Researcher: The target is Baculoviral IAP repeat-containing protein 5, from Euthyneura.

Target sequence: MDDKQPSLLFKEKESLLLIESERLKTFGEWPNELSWACTPQKLAHAGFYFSPGPESLDNVCCLFCQKELDGWEPDDDPLKEHKKHSATCPFLSLKKPVEKLTLVEFVRLNMKIASLKTIKILDKTRKEFEEQSNTTREEIIEHINQK

Starting minibinder: SDELVKEVEKLFKDFKKEPIAKTFVYLVNKLLKAVKEQKKNVPKNKEKAKKAIKKLKKILDDAAEFVKDQSDIAVDVFKAIKKLLDDIEDEIDN

Here is the predicted structure of the unmutated complex.
């Protein structure tokens, strides 16, 4: 068994983002107006932390399911968007705040998070193999047709 | 660095009173910060680093014992942090 779940569970700064108040702290440079219904408070409450990049100034990320969302609009409801784009996220199944989970419940949650990260990596690898296979097939067909 | 050890001690007391996700996460993160501080302290003051490491190892042993019947994974987290301190002590001795 080469599962390294403890190391995934407790990366120093990432583990803090499992807690709502720590996620809210990441929204210091949120680019949209405070009058929007889609607020940093609602985004943090919906499981998101602020993760902007050069190509998206309003990008947010859920640590629980690794989903990234951007292109927010004034009337967006962060919880509805989370459910729409990631219906099986472990965050959306919680019956109480993460910070109030017992140690056992918290460990189980983190095992689900680690599992989702592994699935995402495997899916990315599968897509890369499919692209390579298609390129190779096209090269073979092109080679045959040159005759 | 004595301030970070005192903060760890306080967080461990809080964790023992209420062993929930919030207190666990804060304790582990403060422990990691304290470990990093001792690594920085080795070239500056080896004796101070040794004293802090000894205190932190005691807390880690007590924390692992406290959670041993609750979560093997939590025990492994505290043991992994203690191994980081073992590595720092090896630097001091070499």
């Amino acid at each position: 068994m080469d599962d390294k779940q403890p190391s995934l569970l407790f990366k120093e700064k990432e583990s803090l983002l499992l807690i709502e108040s720590e996620r809210l702290k990441t929204f210091g440079e949120w680019p949209n107006e405070l009058s929007w219904a889609c607020t940093p408070q609602k985004l943090a409450h919906a499981g998101f932390y602020f993760s902007p990049g050069p190509e998206s100034l309003d990008n947010v990320c859920c640590l629980f399911c690794q989903k990234e969302l951007d292109g927010w609009e004034p009337d967006d409801d962060p919880l509805k968007e989370h459910k729409k784009h990631s219906a099986t996220c472990p965050f959306l199944s919680l019956k109480k705040p993460v910070e109030k989970l017992t140690l056992v419940e918290f460990v189980r949650l983190n095992m689900k998070i680690a599992s989702l990260k592994t699935i995402k990596i495997l899916d990315k690898t599968r897509k890369e193999f499919e692209e390579q296979s298609n390129t190779t097939r096209e090269e073979i067909i092109e080679h045959i047709n040159q005759k | 660095s004595d301030e970070l050890v005192k903060e760890v001690e306080k967080l461990f007391k809080d964790f023992k009173k209420e062993p929930i996700a919030k207190t666990f996460v804060y304790l582990v993160n403060k422990l990691l910060k304290a470990v990093k501080e001792q690594k920085k302290n080795v070239p500056k003051n080896k004796e101070k680093a040794k004293k802090a490491i000894k205190k932190l190892k005691k807390i880690l042993d007590d924390a692992a014992e406290f959670v041993k019947d609750q979560s093997d994974i939590a025990v492994d987290v505290f043991k992994a942090i203690k191994k980081l301190l073992d590595d720092i002590e090896d630097e001091i001795d070499n």

Modeller: All structures and outcomes here are computed predictions, and none is confirmed by experiment.

Researcher: The first step is N29→M, in the binder's helix 2. What happens?

Modeller: It is predicted to diminish binding, so N29 stays. Asparagine touches target E12 and L16 and hydrogen-bonds to S15. Methionine adds contact with target F10 but cannot keep that bond, and binder P19 loses its backbone bond to target L103. The polar link seems worth more than extra packing.

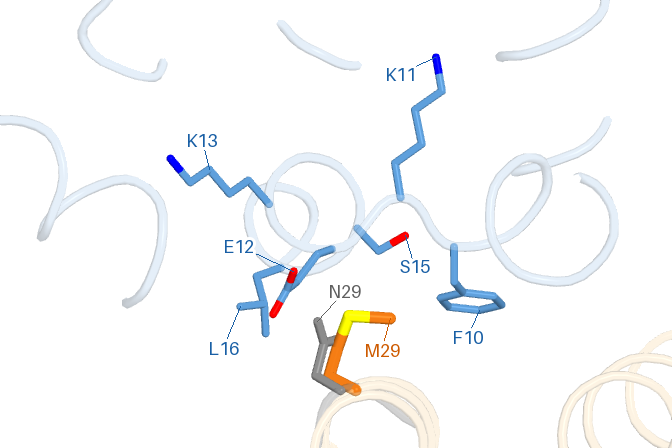
N29→M, with the old side chain gray, the new one orange and target residues including F10, E12, S15 and L16 blue. Dashes in these pictures mark polar contacts in a single prediction; the text goes by what most predictions agree on, which may be fewer bonds.

Researcher: And V25→M, a turn earlier?

Modeller: It comes out far behind in the prediction and is dropped. Valine nestles against target S15, L16 and F106, whereas the methionine variant cannot be placed reliably. A long, unbranched side chain may fit this spot poorly.

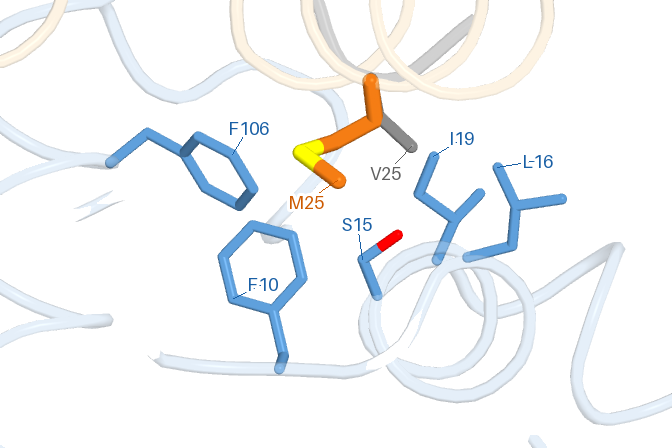
V25→M near target S15, L16 and F106.

Researcher: What about A80→Q, in helix 4?

Modeller: It is predicted to boost binding and becomes the incumbent. Alanine has no consistent partner, but glutamine reaches target S7 and L8 and hydrogen-bonds to their backbone. Its amide probably suits this loop because the backbone groups there are available. Binder N29 also gains a bond to the backbone of target K13.

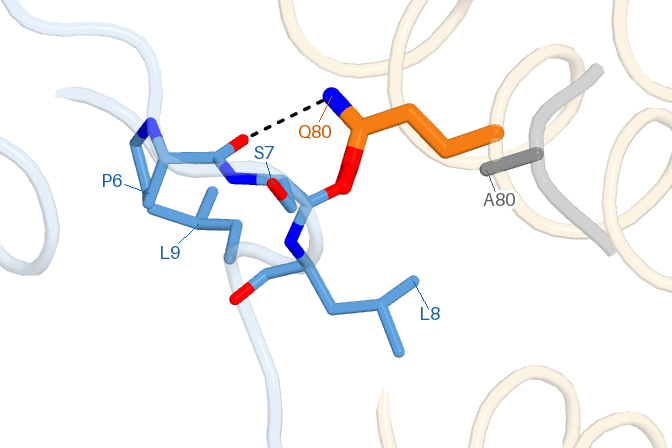
A80→Q beside target P6, S7, L8 and L9.

Researcher: How does L32→K fare in helix 2?

Modeller: The prediction is level with the incumbent, so leucine stays. Lysine swaps contact with target E12 for contact with F10 and a hydrogen bond to its backbone. Binder N29 loses its bond to target K13, which may offset the gain.

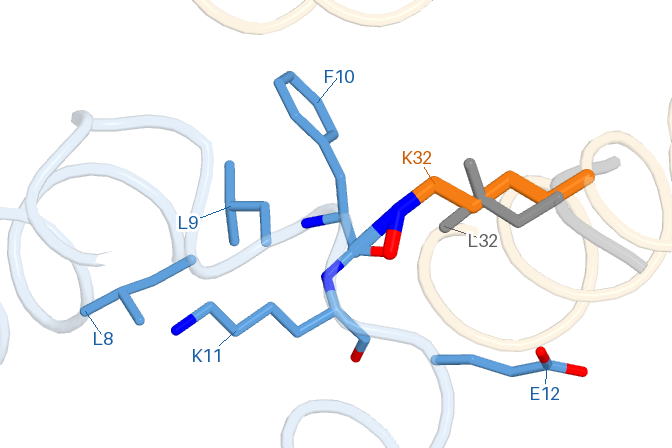
L32→K near target F10 and E12.

Researcher: And I20→T, in the loop before helix 2?

Modeller: Predicted binding is about the same, and I20 remains. Isoleucine rests against target K100, while threonine hydrogen-bonds to the backbone of target E99. Binder K22 loses its own backbone bond to E99, so this looks like an even trade.

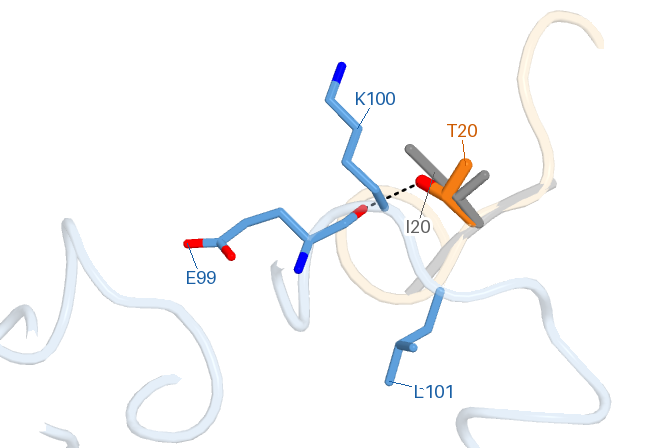
I20→T beside target E99, K100 and L101.

Researcher: What does A21→T do at the start of helix 2?

Modeller: It is disfavored by the calculation and discarded. Alanine touches target E99 and F106 and shares a backbone hydrogen bond with L101. Threonine keeps these and adds bonds to the backbone of target V98 and L101, though binder A74 loses target L103. The contacts don't readily explain the result; the extra bulk may disturb a close fit.

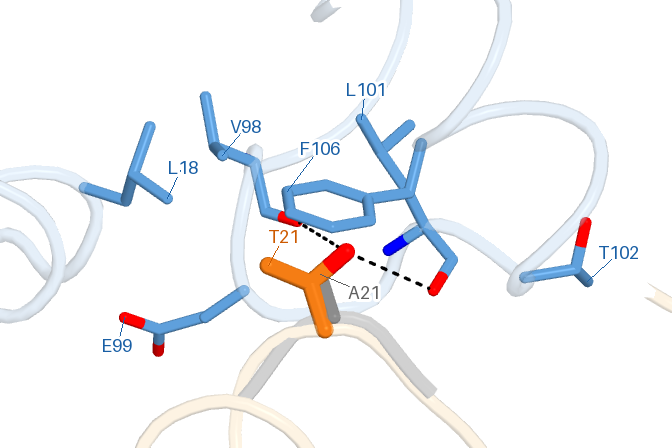
A21→T among target V98, E99, L101 and F106.

Researcher: What about K33→E, farther along that helix?

Modeller: The calculation shows no real preference, so K33 stays. Lysine only grazes target E12 and glutamate finds no lasting partner, suggesting a position too peripheral for its charge to matter much.

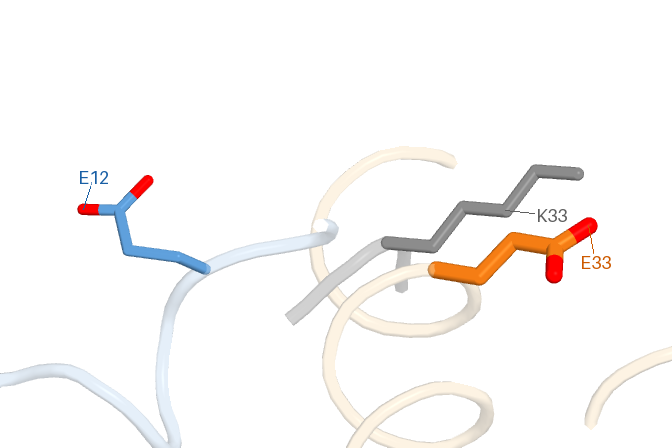
K33→E near target E12.

Researcher: And Y26→D, also in helix 2?

Modeller: It is predicted to diminish binding sharply, so Y26 is kept. Tyrosine lies against target L16 and E22 and hydrogen-bonds to the latter. Aspartate loses all this, the binder shifts, and its N29 no longer bonds to target K13 or S15. A short acid probably cannot replace the ring and may be repelled by target E22.

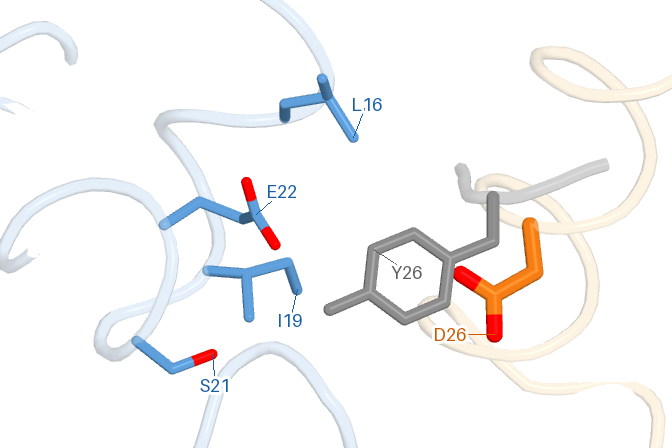
Y26→D near target L16, I19 and E22.

Researcher: How does I73→Y do in helix 4?

Modeller: It ties with the incumbent in the prediction and is left out. Isoleucine meets target V107 and M111, tyrosine only V107. Meanwhile, binder F15 gains contact with target L103 as binder A74 loses it. The ring appears tolerated, without benefit.

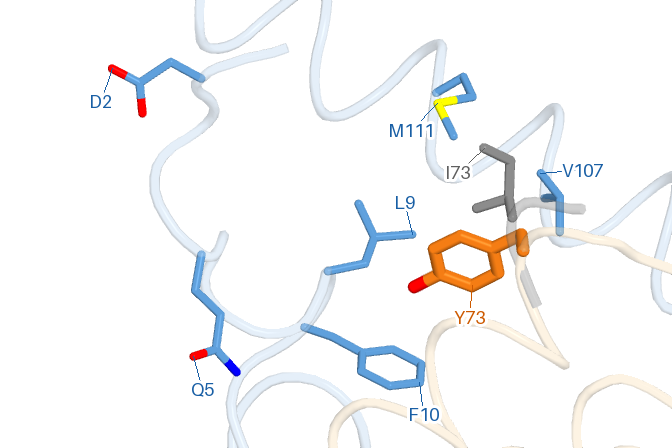
I73→Y beside target V107 and M111.

Researcher: And I20→Y, back in the loop?

Modeller: The calculation strongly disfavors it, so I20 stays. In place of isoleucine's contact with target K100, there is no dependable binding arrangement to inspect. Since threonine is tolerated, this loop may accept compact, beta-branched residues more easily than a large ring.

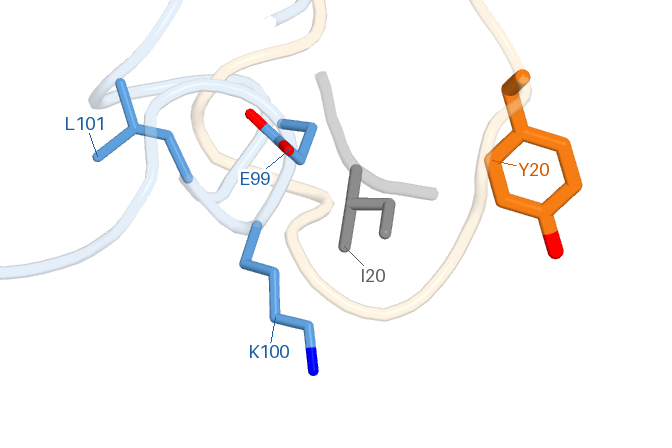
I20→Y, with the variant laid onto the earlier design's pose, near target E99, K100 and L101.

Researcher: What happens with A21→Q + Q80→L, in helices 2 and 4?

Modeller: The pair comes out far behind in the prediction and is rejected. No trustworthy complex emerges. Glutamine might crowd alanine's place by target E99, L101 and F106, and leucine lacks the amide that bonds to target S7 and L8, but this step cannot separate their effects.

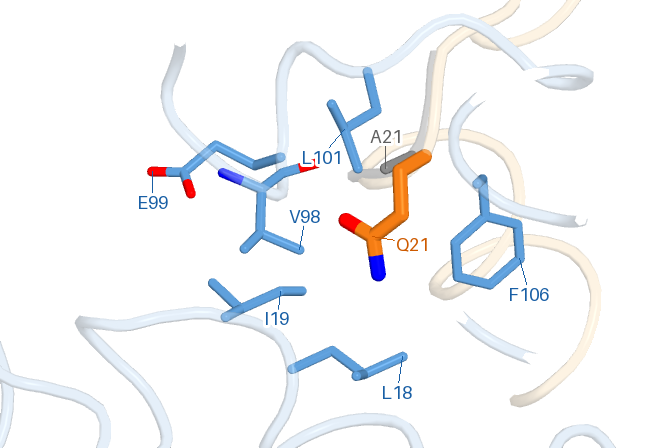
A21→Q near target V98, E99, L101 and F106.

Researcher: What about L32→V?

Modeller: Predicted binding hardly moves, and the incumbent stands. The shorter valine only brushes target E12, where leucine makes fuller contact, and binder N29 loses its bond to target K13. With lysine also tolerated, position 32 seems undemanding.

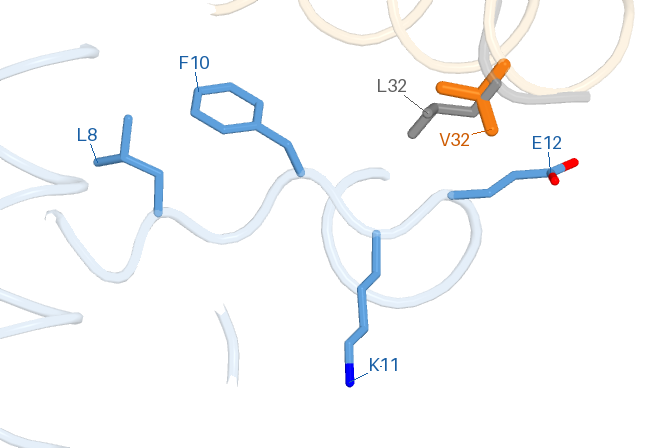
L32→V near target F10 and E12.

Researcher: And K22→R + K36→R, both in helix 2?

Modeller: Together they come out ahead in the prediction and become the incumbent. Binder R22 keeps lysine's contact and backbone bond with target E99. Binder R36 keeps the salt bridge to target E12, but loses the packing there and sits near the positive charge of target K13. These contacts don't explain the gain, and neither mutation can take sole credit.

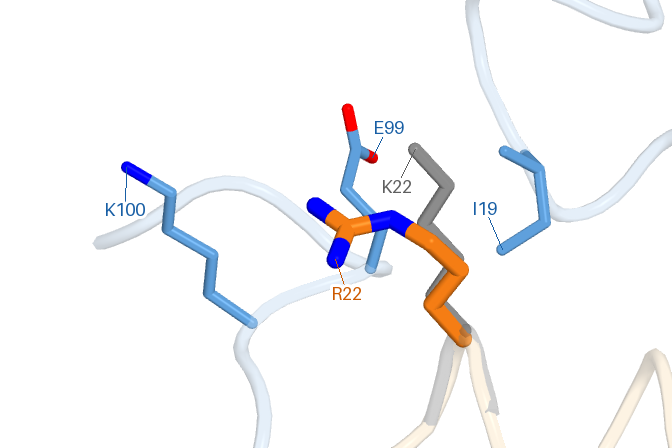
K22→R beside target I19, E99 and K100.

Researcher: What if the charge is reversed, with R22→E?

Modeller: That is favored by the calculation and carried forward. The contact and backbone bond with target E99 persist, and binder V25 gains contact with target I19. Glutamate might complement the nearby target K100, but no salt bridge appears, so the reason is uncertain.

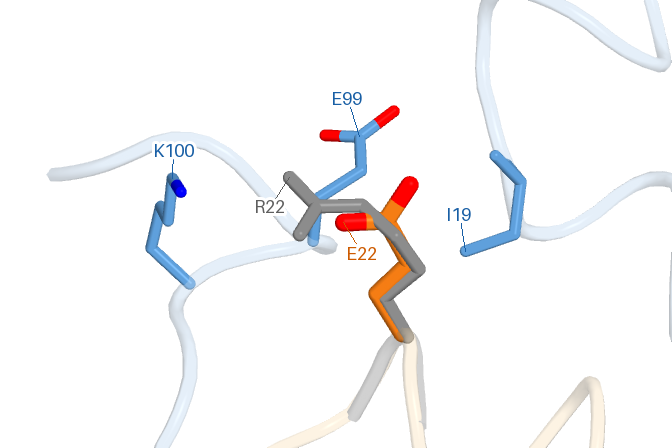
R22→E beside target I19, E99 and K100.

Researcher: How about V77→T, in helix 4?

Modeller: It comes out roughly even in the prediction, so V77 remains. Valine leans on target F10, which the similarly shaped but polar threonine scarcely reaches, and binder V25 loses target I19. Neither contact seems decisive.

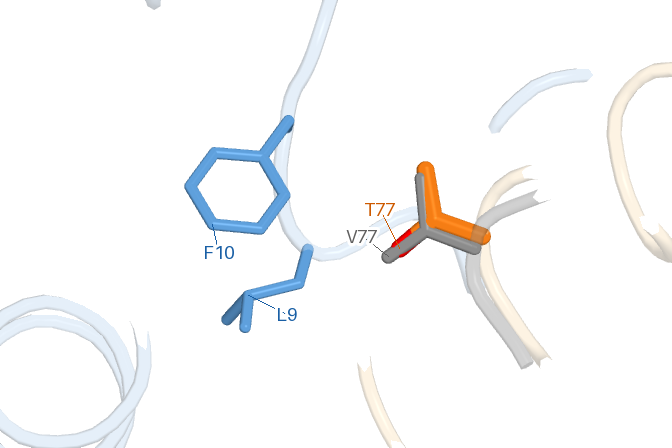
V77→T near target L9 and F10.

Researcher: And V25→I?

Modeller: Predicted binding is essentially unchanged, so valine stays. Isoleucine keeps target L16, I19 and F106 and adds L18, while neighboring contacts rearrange, with binder F24 trading target F10 for L9. Given the methionine result, beta branching may matter more here than exact size.

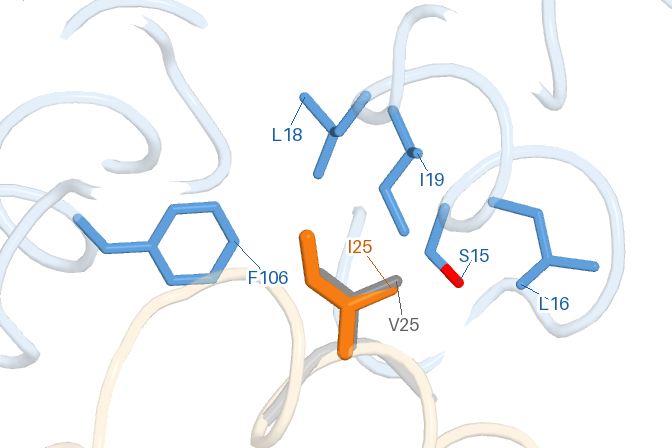
V25→I among target L16, L18, I19 and F106.

Researcher: What does F24→H do next door?

Modeller: It is predicted to diminish binding greatly and is dropped. Phenylalanine spans target F10, L103 and F106. With histidine, the binder shifts, this residue merely skims target M111, and binder I20 and Y26 lose their packing with target K100 and E22, respectively. A smaller, polar ring probably cannot anchor this hydrophobic patch.

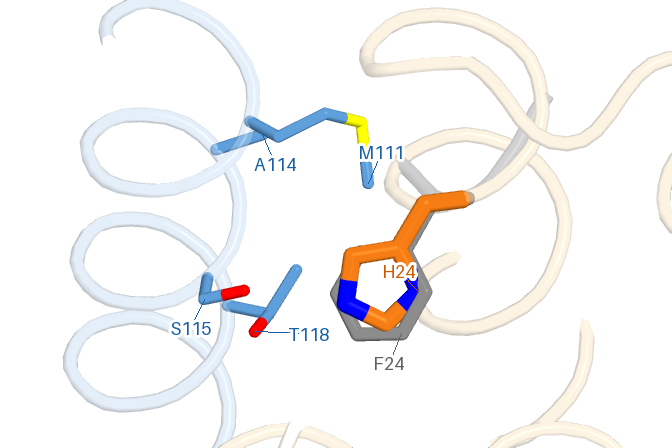
F24→H, with the old binder laid onto the new pose, near target M111, A114, S115 and T118.

Researcher: Which design is best overall?

Modeller: The one carrying K22→E + K36→R + A80→Q. It comes out far ahead of the start in the prediction, with a confidently modelled interface.

Final sequence: SDELVKEVEKLFKDFKKEPIAETFVYLVNKLLKAVREQKKNVPKNKEKAKKAIKKLKKILDDAAEFVKDQSDIAVDVFKQIKKLLDDIEDEIDN

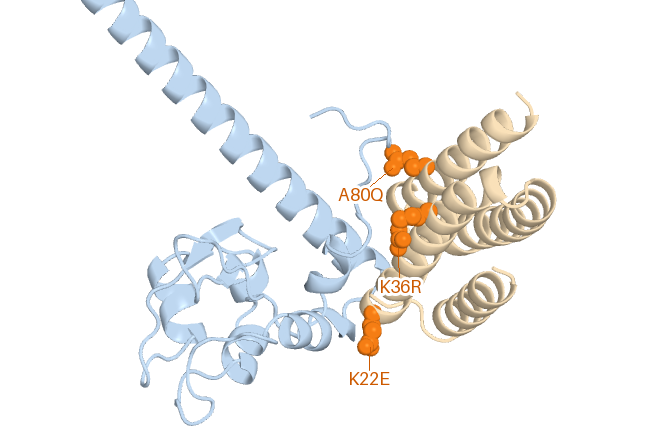
The final complex, with the target pale blue, the binder pale orange and side chains that differ from the start as orange spheres.

Researcher: So what does this target want from a binder?

Modeller: The predictions favor an interface carried by helix 2. Binder F24 supplies a hydrophobic ring for target F10, L103 and F106. Position 25 suits valine or isoleucine against target L16, I19 and F106. Binder Y26 and N29 combine contact on target L16 with hydrogen bonds, to target E22 and S15 respectively. Alanine is preferred at binder position 21, where that residue and the next pair their backbones with target L101 and E99.

Around this core, the calculation favors glutamate over arginine at binder position 22, and glutamine over alanine at 80. In the final model, Q80 rests against target P6 and L8 without its earlier hydrogen bonds. Binder R36 forms a salt bridge with target E12, though its separate value is unknown. Positions 32, 33, 73 and 77 tolerate the mutations tried without gaining from them.

The predictions argue against tyrosine at binder position 20, added bulk at 21, histidine at 24, methionine at 25 or 29, and aspartate at 26. As A21→T shows, extra contacts alone do not ensure better predicted binding.